Biochemist: The target is an Sm domain-containing protein from Thermoactinomyces: MNREQDQILSQLKEKGDTVKIYLVNGYQYQGKVNDFDKYTLSIEVDGEMFVISKKMVSTIEMSKPPEMF

The binder is a nanobody, numbered sequentially along its chain, and starts as: QVQLQESGGGLVQAGGSLRLSCTVSGRIPSIGALGWFRQAAGKGREFVAAMIWGVDIRYHTDSVKGRFTISKDSAKNTMYLQMNSLKPEDTAVYYCAHLVYDVGSLRFLRVDNWGQGTQVTVSS

The two are predicted to dock like this:
Amino acid sequence: MNREQDQILSQLKEKGDTVKIYLVNGYQYQGKVNDFDKYTLSIEVDGEMFVISKKMVSTIEMSKPPEMF
Amino acid sequence: QVQLQESGGGLVQAGGSLRLSCTVSGRIPSIGALGWFRQAAGKGREFVAAMIWGVDIRYHTDSVKGRFTISKDSAKNTMYLQMNSLKPEDTAVYYCAHLVYDVGSLRFLRVDNWGQGTQVTVSS
Repeated sequence: MNREQDQILSQLKEKGDTVKIYLVNGYQYQGKVNDFDKYTLSIEVDGEMFVISKKMVSTIEMSKPPEMF
Repeated sequence: QVQLQESGGGLVQAGGSLRLSCTVSGRIPSIGALGWFRQAAGKGREFVAAMIWGVDIRYHTDSVKGRFTISKDSAKNTMYLQMNSLKPEDTAVYYCAHLVYDVGSLRFLRVDNWGQGTQVTVSS
């Protein structure tokens, strides 16, 4: 899980895609992944930077459908 | 190659809800992907939603965002599509699909195999 999640986070950071991150406490952030480390990720929402514990992440909703075929 | 079996389709009035199920026999790796496609009469199959099995990452096509939610129950080896606020234009045969996903590019490369489909009909 952690290795695959980090690979996906790295691609999100590189591509600059907007995502919606749902937290286990019901909060959500919609923005671009800025950076991450072993325990946290940062997301930029309308020019503001938020740092999120990876333990709090419930679901990541991708903003656009993936390229197909 | 995994086997996929859909259920839960039917006839429902506009504004109603249905939950589709896709039971999987066989093992899905953590970076494996399952998805829902639909095909209306006379049209091609179109993407609806997908999830990466072992990572909590989900995709929904724009026309269903806020109305449809893909989910899973790992203990039952089953994927779901909760469909709310159904519209007549959601009428289609819905197919479960096993997708090959590339984490290095965030792309679905191909469909490995399909279920047999379940009809959803939304009347006005």

Where does it sit?

Structural biologist: CDR2 pairs with the target strand at I60 and M62. CDR3 meets the target helix from Q7 to K15 and the tail from P66 to F69. All structures here are computer models, and the binding effects are predicted from them, not measured.

Biochemist: Binder D56, in CDR2, shares a backbone hydrogen bond with target I60. Is D56P likely to hurt the interaction?

Structural biologist: No, it is predicted to help. Proline keeps that bond and rests against target Q5, although binder S30 and F47 lose contacts. Its ring may hold the backbone in shape for strand pairing. D56P enters the parent sequence.

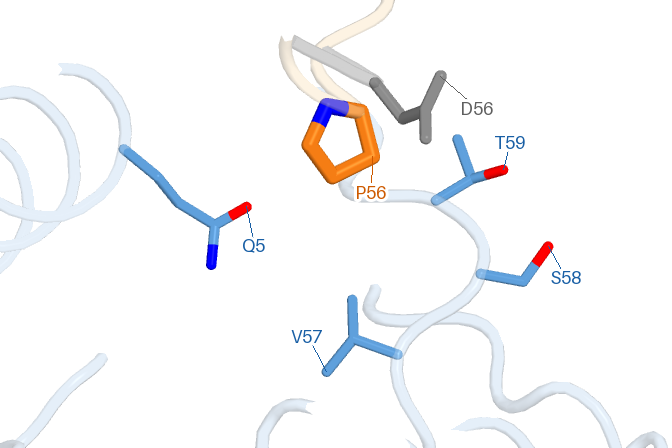
D56P beside target Q5, S58 and T59, with the old side chain gray, the new one orange and target residues blue. Dashes in these pictures mark polar contacts in a single prediction; some don't hold up in repeat predictions, and the text doesn't count them.

Biochemist: In CDR3, R107 forms a salt bridge with target E67, while F108 lies against target P66 and M68. Is R107K+F108I an improvement over the parent sequence?

Structural biologist: No, it's a predicted step backward. Those contacts survive, but position 108 loses its backbone bonds to target E67 and F69, and binder R110 and V111 leave F69. Either substitution could be loosening the tail.

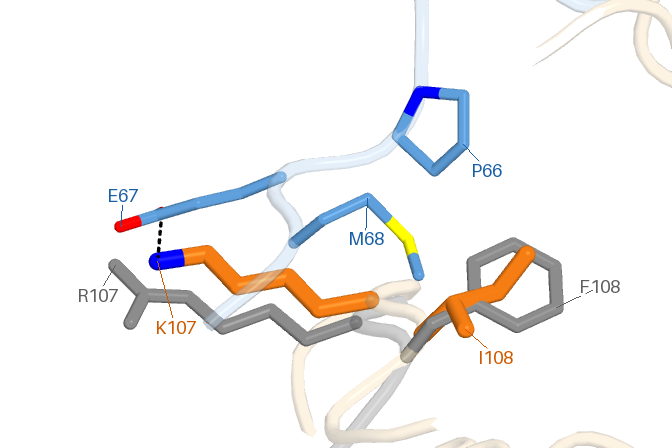
R107K+F108I with target P66, E67 and M68.

Biochemist: Binder P56 touches target Q5. Does P56G cost us anything?

Structural biologist: Yes, modelled binding drops. Glycine keeps the bond to target I60 but loses Q5, and probably leaves the loop too flexible.

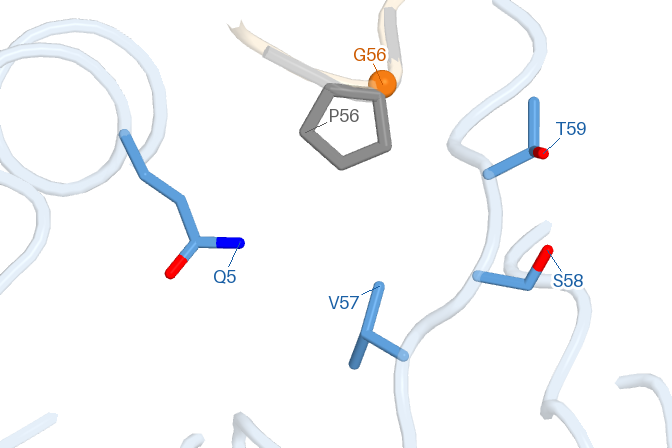
P56G with target Q5, S58 and T59.

Biochemist: I31 in CDR1 contacts target E4, and L109 in CDR3 grazes target F69. Is I31Y+L109V bad news?

Structural biologist: Yes, very bad news in the prediction. Valine stays peripheral, while tyrosine hydrogen-bonds to target E4 and Q7 and reaches I8. However, binder K65, G104 and L106 lose contacts. The bulky ring may displace CDR3 from the helix, though its effect isn't isolated.

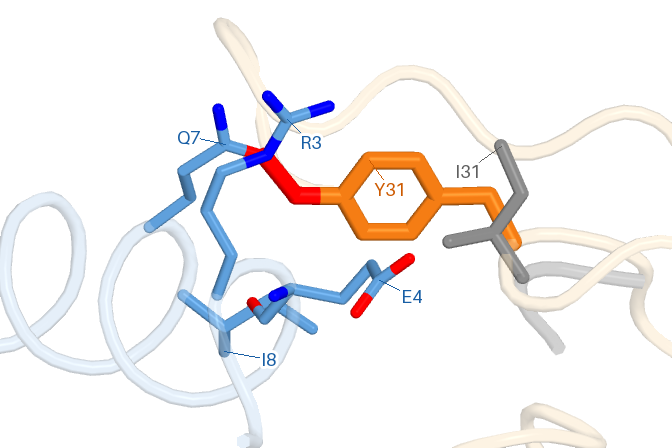
I31Y with target E4, Q7 and I8.

Biochemist: Would P56A, replacing the proline next to target Q5, hurt the interaction?

Structural biologist: Yes, it is expected to. The backbone bond stays and binder S30 regains target E4, but the Q5 contact goes. Aspartate, glycine and alanine all trail proline, suggesting that the ring's rigidity or packing matters.

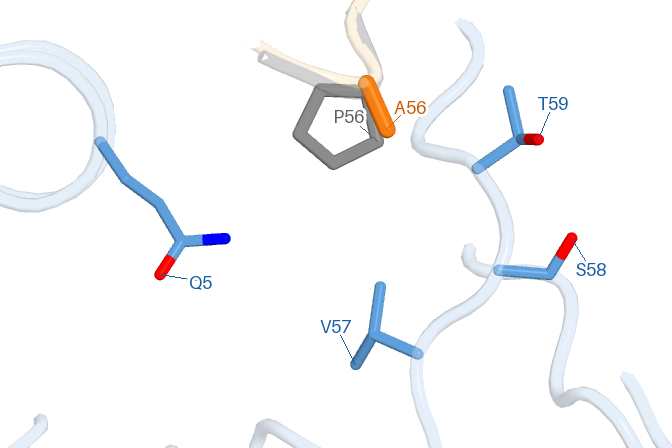
P56A with target Q5, S58 and T59.

Biochemist: R58 in CDR2 leans on target T59 and pairs its backbone with target I60 and M62. Is R58V an improvement?

Structural biologist: Yes, a predicted improvement. Valine keeps those interactions and also touches target E61, while binder H60 loses some contact there. Valine's branched side chain favors an extended backbone, which probably suits this pairing. R58V joins the parent sequence.

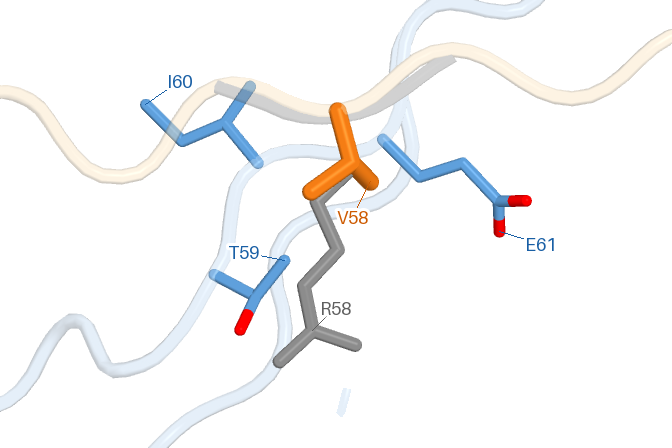
R58V with target T59, I60 and E61.

Biochemist: In CDR3, L106 nestles among target I8, Q11, L12 and K15, and R110 now only brushes target F69. Does L106E+R110M cost us binding?

Structural biologist: Yes, the computed loss is large. Glutamate keeps target Q11 and forms a salt bridge with K15, but gives up I8 and L12. Methionine remains marginal. The likeliest explanation is that a charge pair cannot replace leucine's hydrophobic fit.

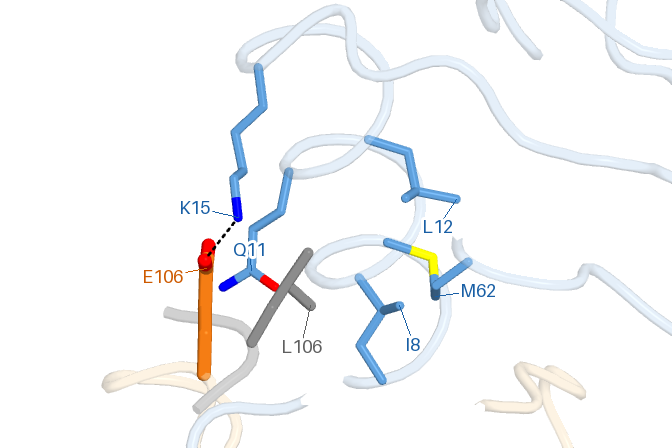
L106E with target I8, Q11, L12 and K15.

Biochemist: Binder P56 meets target Q5, and binder F108 covers target P66 and M68. Is P56K+F108L bad news?

Structural biologist: Yes, this mutant is predicted to be far worse. Lysine trades target Q5 for T59, leucine misses target P66, and binder F37 and F47 come away from target M68. Both substitutions may contribute.

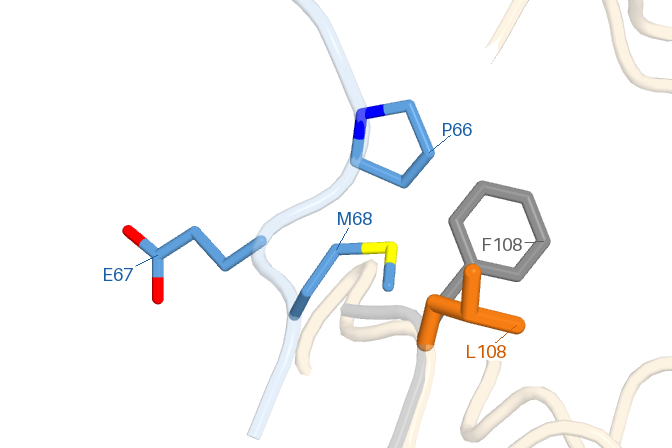
F108L with target P66, E67 and M68.

Biochemist: L106S+L109N replaces the leucine against the target helix and the one skimming target F69. Is that likely to hurt?

Structural biologist: Yes, it is expected to hurt badly. Serine hydrogen-bonds to target Q11 but loses the packing, and asparagine finds no stable partner. Both mutants with a polar residue at 106 fare poorly, suggesting a need for hydrophobic bulk, though each carries another substitution.

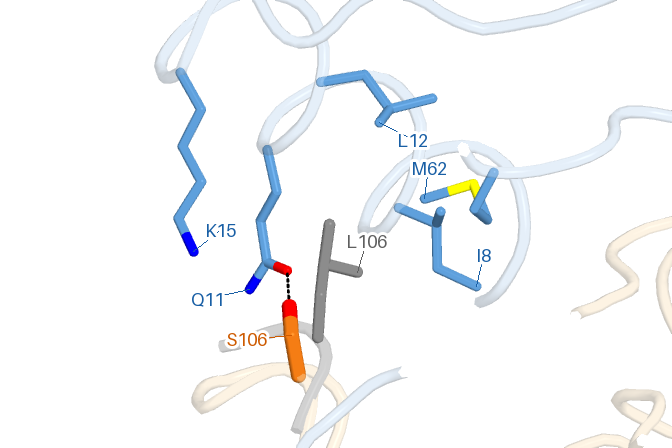
L106S with target I8, Q11, L12 and K15.

Biochemist: Binder V58 touches target T59 and E61, and binder F108 touches target P66 and M68. Does V58N+F108K improve on the parent sequence?

Structural biologist: No, it's a large step backward in the model. Asparagine keeps only the backbone bonds, lysine shifts to target F69, and binder R107 loses its salt bridge. Weaker packing along both strand and tail may be responsible.

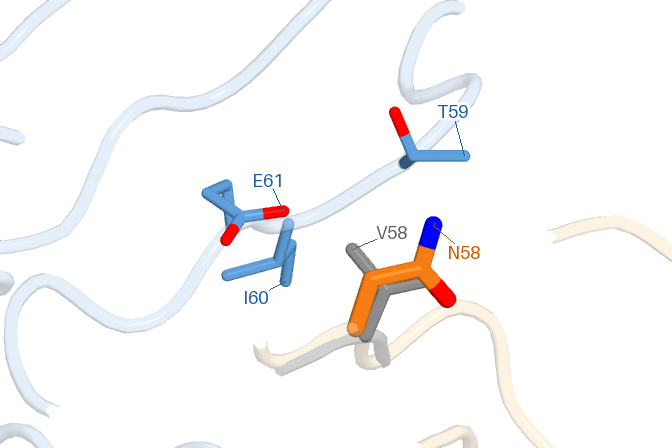
V58N with target T59, I60 and E61.

Biochemist: I57 in CDR2 contacts target I8, I60 and M62, with binder F108 still on the tail. Does I57V+F108K cost us anything?

Structural biologist: No, it gains predicted binding, and both substitutions are carried forward. Valine retains target I8 and M62, and lysine lies along target E67 and F69. Binder Y101 gains a hydrogen bond to target E4, and binder R107 a salt bridge to target D17. Neither substitution can take sole credit, but lysine is tolerable here, which casts suspicion on V58N in the previous mutant.

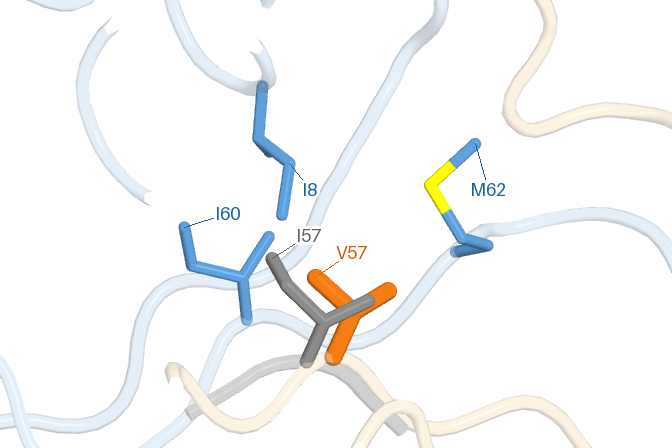
I57V with target I8, I60 and M62.

Biochemist: In CDR3, L99 hardly reaches target M68, while R110 rests on target F69. Is L99E+R110K bad news?

Structural biologist: Yes, the prediction is far worse. No reliable bound arrangement emerges, so contacts can't explain it. A charge at the base of CDR3 might disturb the loop, but that is speculation.

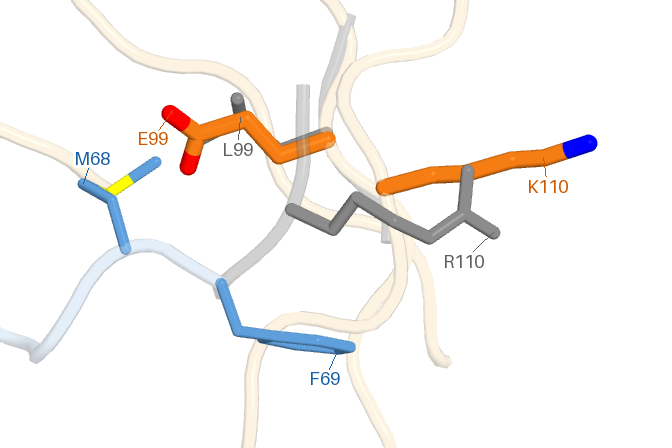
L99E+R110K laid onto the parent sequence's pose, with target M68 and F69.

Biochemist: V55 in CDR2 sits against target E4 and I8. Is V55F likely to hurt?

Structural biologist: Yes, modelled binding weakens. The ring contacts target Q5, I8 and I60 but leaves E4, and binder K108 loses target E67. The extra bulk may shift the fit.

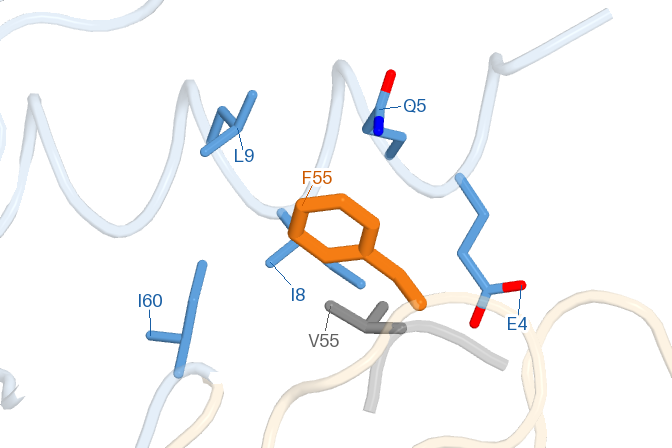
V55F with target E4, Q5, I8 and I60.

Biochemist: I52 in CDR2 makes only glancing contact with target E4 and I8. Is I52P an improvement?

Structural biologist: No, it's a large predicted setback. Proline has no lasting target contact, and binder Y101 loses its bond to target E4. Removing a backbone NH here may distort the support for CDR2.

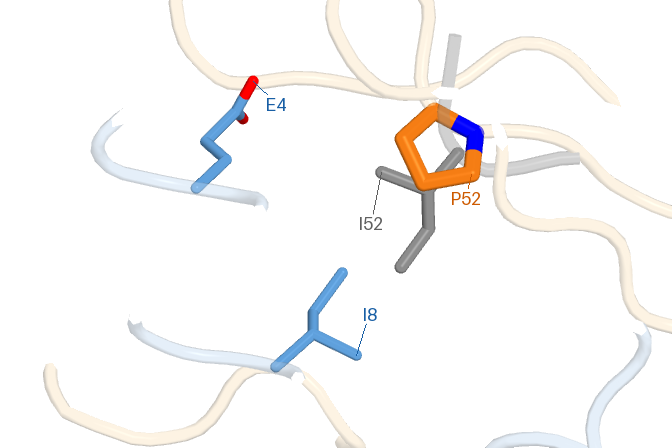
I52P with target E4 and I8.

Biochemist: Binder Y101 hydrogen-bonds to target E4. Does Y101W cost us anything?

Structural biologist: Yes, a great deal of predicted binding. Tryptophan makes no persistent contact, although binder I31 returns to target E4. It lacks tyrosine's hydroxyl, and its larger ring may fit poorly.

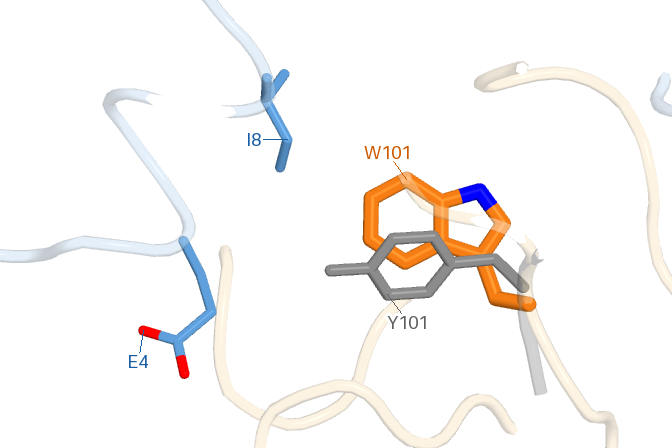
Y101W with target E4 and I8.

Biochemist: G54 in CDR2 skims target N2 and E4, and S105 in CDR3 makes a backbone hydrogen bond to target Q11. Is G54N+S105E bad news?

Structural biologist: No, the prediction is good news, and both enter the parent sequence. Asparagine hydrogen-bonds to target E4, glutamate forms a salt bridge with target K15, and binder I52 settles against target I8. Polar partners at both ends of the helix probably help, though their shares can't be separated.

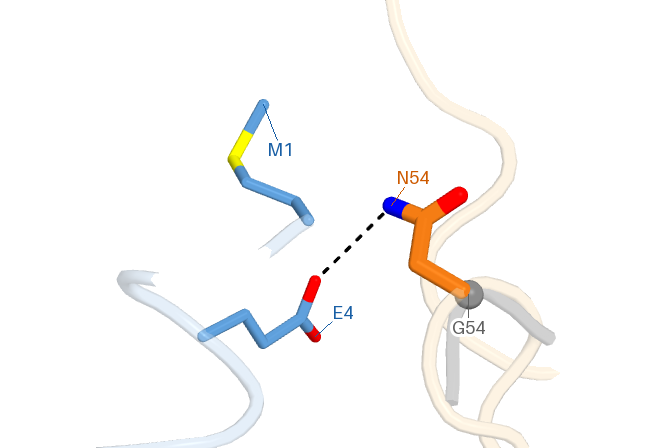
G54N with target M1 and E4.

Biochemist: Which design is best overall?

Structural biologist: G54N+D56P+I57V+R58V+S105E+F108K, which has a confidently modelled interface and is predicted to bind far better than the start: QVQLQESGGGLVQAGGSLRLSCTVSGRIPSIGALGWFRQAAGKGREFVAAMIWNVPVVYHTDSVKGRFTISKDSAKNTMYLQMNSLKPEDTAVYYCAHLVYDVGELRKLRVDNWGQGTQVTVSS

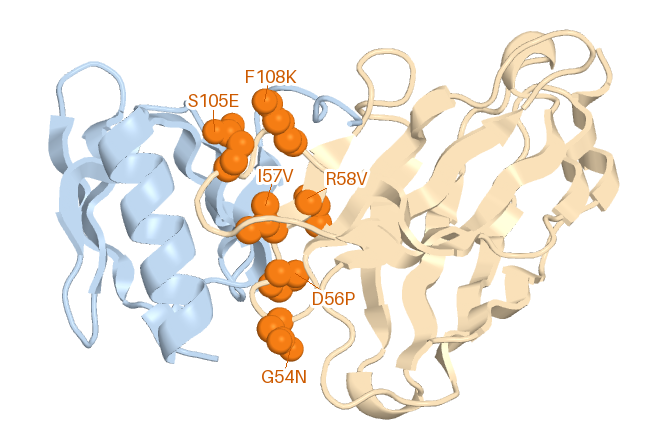
The whole final complex, with the target pale blue, the binder pale orange and side chains that differ from the start as orange spheres.

Biochemist: What does this target want from a binder?

Structural biologist: The predictions favor a CDR2 that pairs backbones with target I60 and M62, using proline at 56 and compact hydrophobic residues at 55, 57 and 58. Along the helix, they favor binder L106 against target I8 and L12, flanked by polar partners: binder N54 and Y101 for target E4, and binder E105 for target K15. The target's tail lies against framework F37 and F47 and binder residues 107 to 110, where 108 need not be aromatic.

They disfavor replacing binder P56, putting proline at 52, or adding bulk at 55 or 101. Less certainly, since these came in pairs, they also disfavor polar residues at 106, asparagine at 58, tyrosine at 31 and glutamate at 99.